Q: How does a binder grip a surface where hydrophobic helix side chains lie beside an exposed strand edge, with charged residues around the rim? That is the problem posed by tRNA 2-thiouridine synthesizing protein D from Umboniibacter.

The target sequence is: MKFSLLISCAPQLSEMHHNALSFAQAVLDSGHTLESVFFWGEGTSTALKTSVSPRDEHDAATLWRDIAALGGTDLNVCIASATRRGILNKSEAKRHDLPDATVASGFNIVGLGALIEAELSADRVVRF

The starting 89-residue minibinder is: SSEEEEEEIFLKLLDELAENGESSSALLERLEEKGLDPKDVLRRFMKKFEVSKDEVVLEPDEDEMSKLSDEQRRKVYAVIIAYIEELYQ

A: The binder's second strand pairs with the target's backbone at R127, while its fifth helix lays Y77 and I81 against the patch around target F23. All structures and outcomes here are computed predictions, untested by experiment.

Q: The first step combines K39E and E62Y. What's the likely effect?

A: Binder K39, in helix 3, has no lasting target contact, while E62, in helix 4, touches target E15 and hydrogen-bonds to its backbone. Binding likely falls, so the starting design stays. The variant has no reliable placement, and neither mutation can be blamed alone.

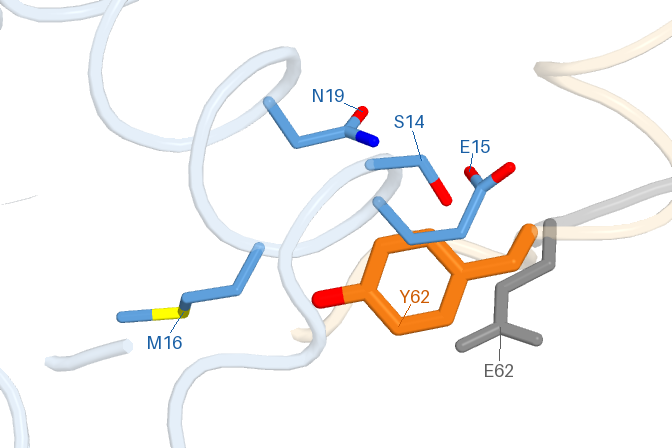
E62Y near target S14, E15, M16 and N19, with the old side chain gray, the new one orange and target residues blue. Each close-up shows one of several predicted models, with close polar atoms joined by dashes; the text counts only contacts that most of the models share.

Q: What does I84Y do to affinity?

A: Binder I84, in helix 5, rests against target R124. The mutation sharply reduces predicted affinity and is discarded. No clear binding geometry emerges, perhaps because tyrosine is too large for the space.

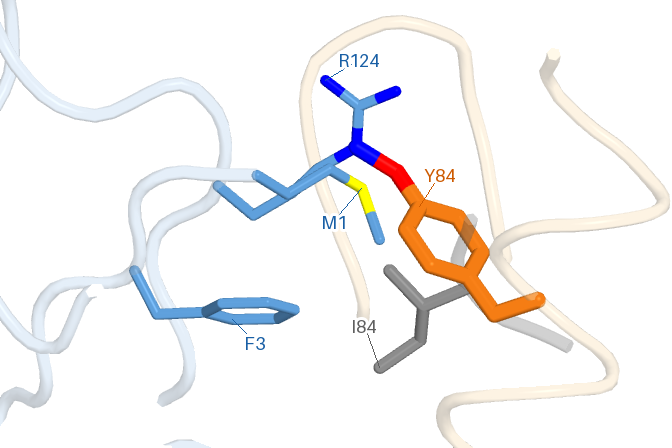
I84Y with target M1, F3 and R124.

Q: Should V56R with R74M be considered a gain-of-binding variant?

A: Binder V56, in the pairing strand, touches target V126 and bonds backbone to backbone with R127. Binder R74, in helix 5, meets target S22 and Q25. No, the pair is predicted to lose heavily and is dropped. The complex becomes uncertain. Arginine at 56 might be repelled by target R124 and R127, though the two mutations aren't separated.

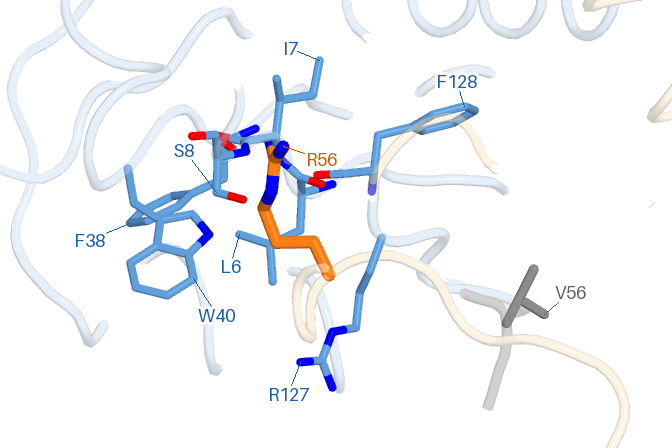
V56R laid onto the earlier design's pose, with target residues including F38, W40, R127 and F128.

Q: Does S66D reduce the binder's affinity?

A: Binder S66, in helix 4, makes no consistent contact. No, predicted affinity stays about level, and serine remains. The aspartate sits near the like charge of target E15, and binder R73 loses its salt bridge to that residue, suggesting the bridge contributes little.

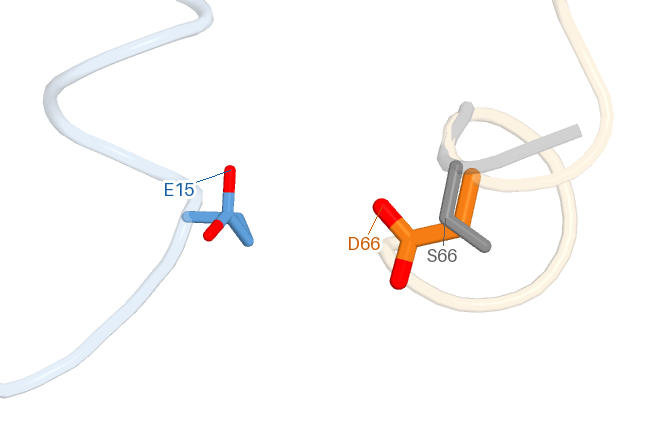
S66D with target E15.

Q: Would you keep P60R with S66T, or drop it?

A: Binder P60, in strand 2, nestles against target M16 and N19, while S66 has no regular partner. Drop it; predicted binding suffers badly. There is no dependable bound structure. Replacing a compact ring with a long, charged chain may spoil the fit, but S66T could contribute.

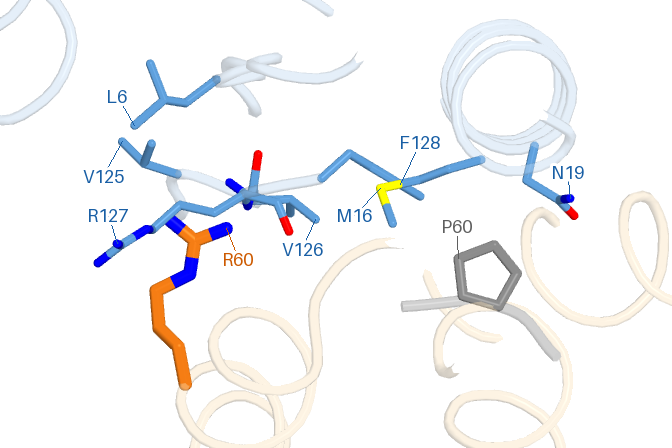
P60R laid onto the earlier design's pose, with target residues including M16, N19 and F128.

Q: What's the likely effect of L58G?

A: Binder L58 reaches from strand 2 to target F23, V126 and F128, and its backbone pairs with R127. Likely a large loss in binding, so leucine stays. The binder no longer docks convincingly. Glycine probably empties a hydrophobic pocket and loosens the strand.

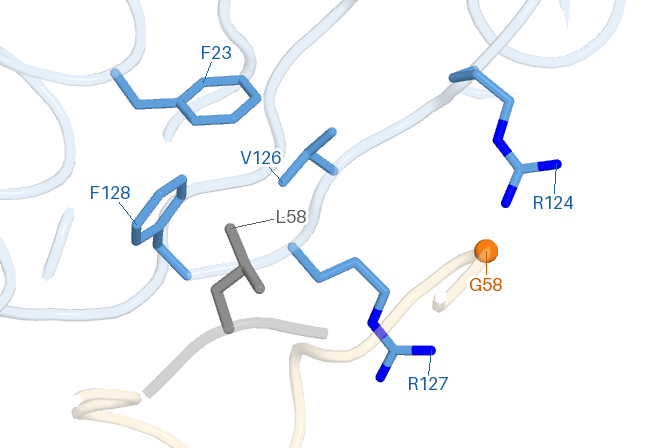
L58G laid onto the earlier design's pose, with target residues including F23, V126 and F128.

Q: What does V56M do to affinity?

A: This again replaces the valine that touches target V126 and pairs with R127. Predicted affinity drops, so it isn't kept. Methionine reaches target R124 and V126, and binder E85 gains contact with target H32. However, binder V57 loses target R127, and binder L58 loses both its backbone bond to R127 and its contact with target F128. The longer side chain seems to pry the strands apart.

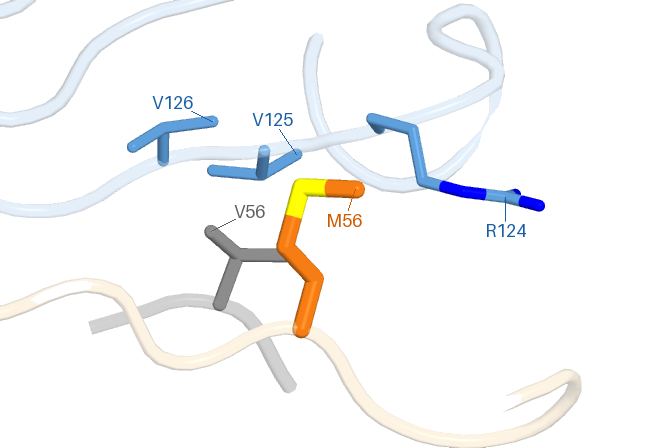
V56M with target R124, V125 and V126.

Q: Should R74L be considered a gain-of-binding variant?

A: Binder R74 lies against S22 and Q25 on the target's helix. Yes, it gains predicted binding and becomes the best design so far. Leucine retains both contacts and adds target A26, a small nonpolar residue that plausibly suits it better than arginine.

The strand region adjusts too. Binder D54 gains a backbone bond to target V125, and binder E55 forms a salt bridge with target R127 while nearing the like charge of E119. Binder V56 and E59 lose their contacts with target V126 and M16, respectively, so the benefit may not be purely local.

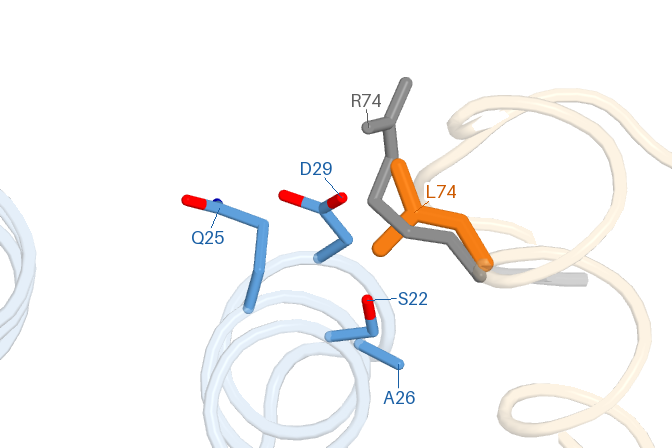
R74L with target S22, Q25, A26 and D29.

Q: Does adding N20T and E85Q to that design reduce affinity?

A: Binder N20, in helix 1, grazes target D29. Binder E85, in helix 5, touches target M1 and hydrogen-bonds to H32. No, predicted affinity is about the same, and the pair isn't adopted. T20 has no lasting contact, and Q85 keeps M1 without the H32 bond. The recently gained contacts to target V125 and A26 also lapse, and the contacts don't explain why this costs so little.

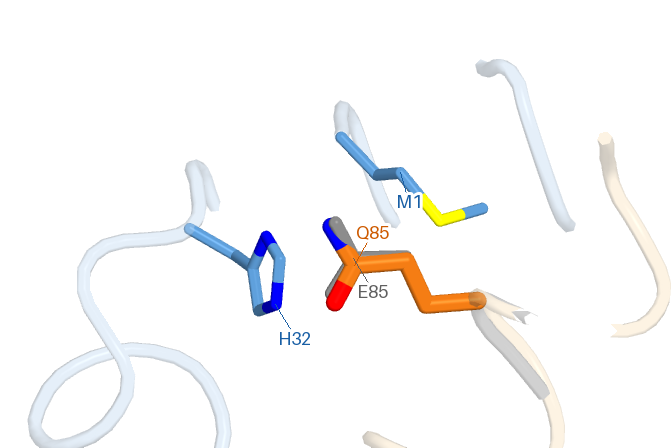
E85Q with target M1 and H32.

Q: Would you keep L87I or drop it?

A: Binder L87, in helix 5, only brushes target R124. Either way; predicted binding hardly shifts, so leucine remains. Isoleucine makes the same glancing contact, as might be expected of a conservative swap at the rim.

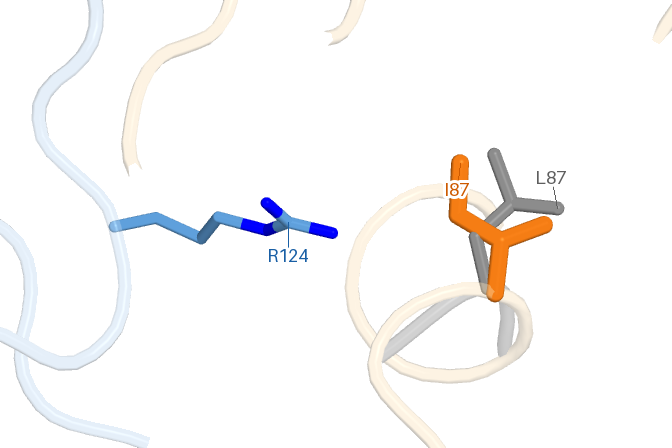
L87I with target R124.

Q: What's the likely effect of V56W?

A: In the best design so far, V56 makes backbone hydrogen bonds with target V125 and R127. Likely a large loss in binding, and valine stays. Tryptophan preserves both bonds and adds contact with target R124 and V126, so the contacts alone don't explain the loss. Its bulk may strain the pairing.

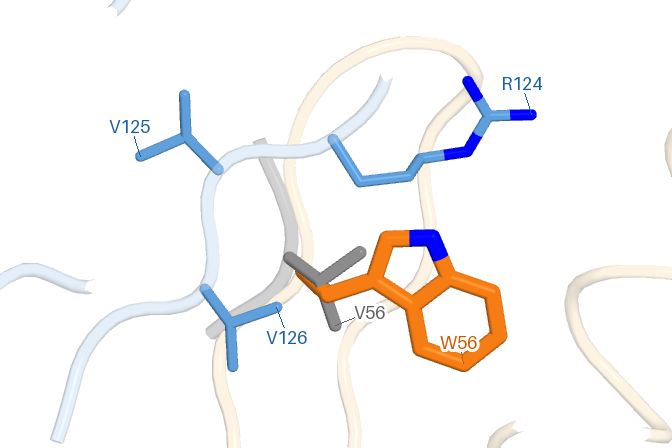
V56W with target R124, V125 and V126.

Q: What do V56Y and A78Q together do to affinity?

A: Binder V56 has those same backbone bonds, and A78, in helix 5, skims target A26 and S30. They greatly reduce predicted affinity and are discarded. Y56 touches target V126 and hydrogen-bonds to R124, Q78 meets target A26, and target F128 trades binder P60 for Y77. Binder residues 54 and 56 both lose their backbone bonds to target V125. Crowding at 56 would fit the earlier steps, although A78Q may share the blame.

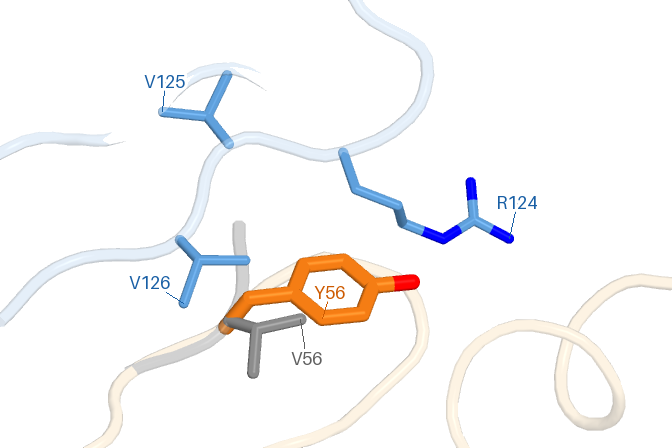
V56Y with target R124, V125 and V126.

Q: Should E62L with R73I be considered a gain-of-binding variant?

A: Binder E62 now touches target E15 and hydrogen-bonds to S14 and the backbone of M16. Binder R73, in helix 5, forms a salt bridge with target E15 and lies against H18 and S22. Yes, the pair gains predicted binding and joins R74L in the best design so far.

L62 settles against target E15 and M16, while I73 only skims H18, N19 and S22. Binder V56 regains target V126, and binder Y77 reaches target F128. Binder D54 loses its backbone bond to target V125, and binder E55 is no longer near target E119. Nonpolar contact with M16 and less repulsion near E15 may outweigh the lost polar bonds, but neither mutation earns the credit alone.

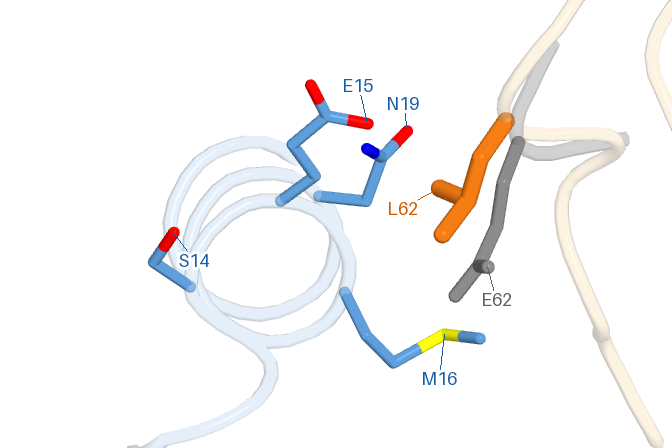
E62L with target S14, E15, M16 and N19.

Q: Does E32L with D54K reduce affinity?

A: Binder E32, in helix 2, has no regular target partner, and D54, in the loop before strand 2, lightly contacts target R124. Yes, predicted affinity falls steeply, and the pair is dropped. No trustworthy complex emerges, and this step alone can't tell which mutation is responsible.

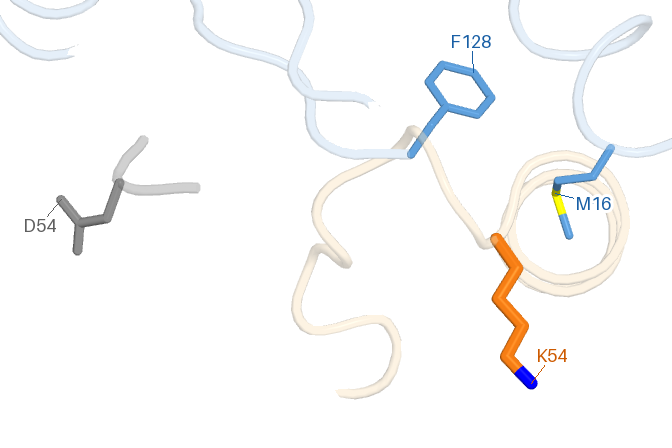
D54K from the double variant, laid onto the earlier design's pose, with target M16 and F128.

Q: Would you keep D54K by itself, or drop it?

A: This isolates the aspartate beside target R124. Drop it; predicted binding suffers severely. The placement is again uncertain, and D54K is enough to account for the previous loss. Despite the slight contact, reversing a charge beside an arginine probably turns attraction into repulsion.

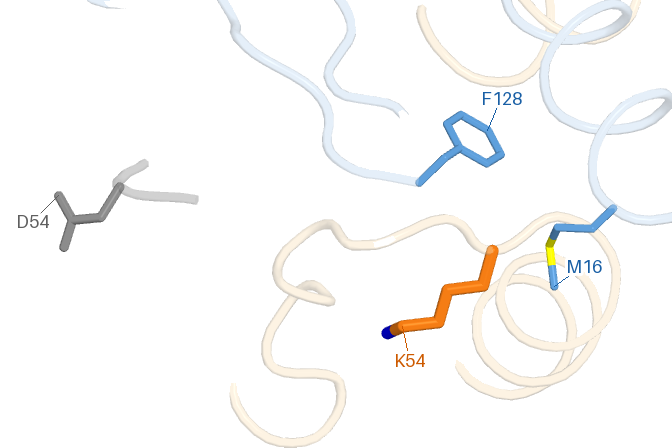
D54K alone, laid onto the earlier design's pose, with target M16 and F128.

Q: What's the likely effect of D54K with Q72R?

A: Binder D54 borders target R124, while Q72, in helix 5, has no persistent contact. Likely a large loss in binding, so neither is kept. The binder finds no convincing position, and Q72R evidently fails to rescue D54K.

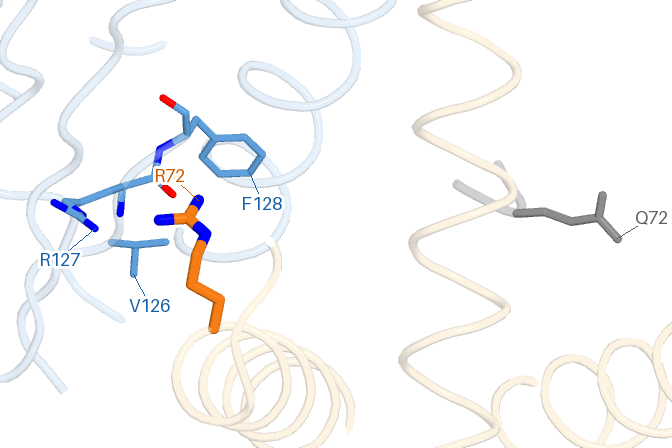
Q72R laid onto the earlier design's pose, with target V126, R127 and F128.

Q: Which design is best overall?

A: The one carrying E62L, R73I and R74L, which is predicted to bind far better than the start, with a confidently modelled interface.

Its sequence is: SSEEEEEEIFLKLLDELAENGESSSALLERLEEKGLDPKDVLRRFMKKFEVSKDEVVLEPDLDEMSKLSDEQILKVYAVIIAYIEELYQ

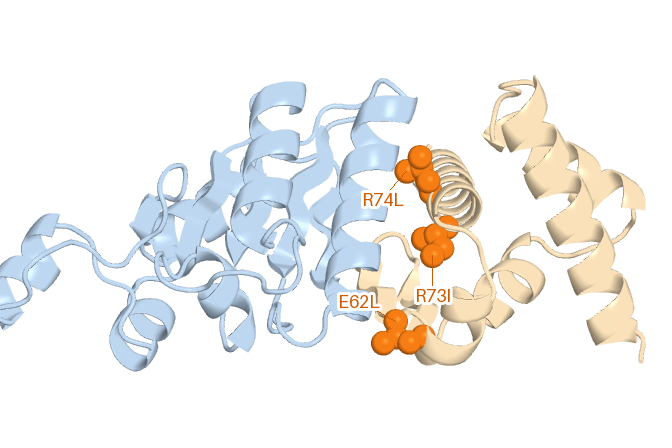
The whole final complex, with the target pale blue, the binder pale orange and the side chains changed by E62L, R73I and R74L as orange spheres.

Q: What does this target want from a binder?

A: The predictions favor a strand paired with target R127, carrying a compact valine at 56, a leucine at 58 against target F23, V126 and F128, and probably proline at 60. Along the binder's helix, aromatic Y77 and aliphatic I81 cover the patch around target F23, I84 fits against target F3 and R124, and E85 and Y88 hydrogen-bond to target H32 and D123. The roles of Y77, I81 and Y88 rest on modelled contacts alone, and the E85 bond appears dispensable.

The predictions also favor aliphatic side chains over charged ones facing the target's helix: leucine at 74, and leucine at 62 together with isoleucine at 73. They argue against larger residues at 56, glycine at 58, tyrosine at 84 and lysine at 54, where aspartate seems to suit the target's nearby arginine.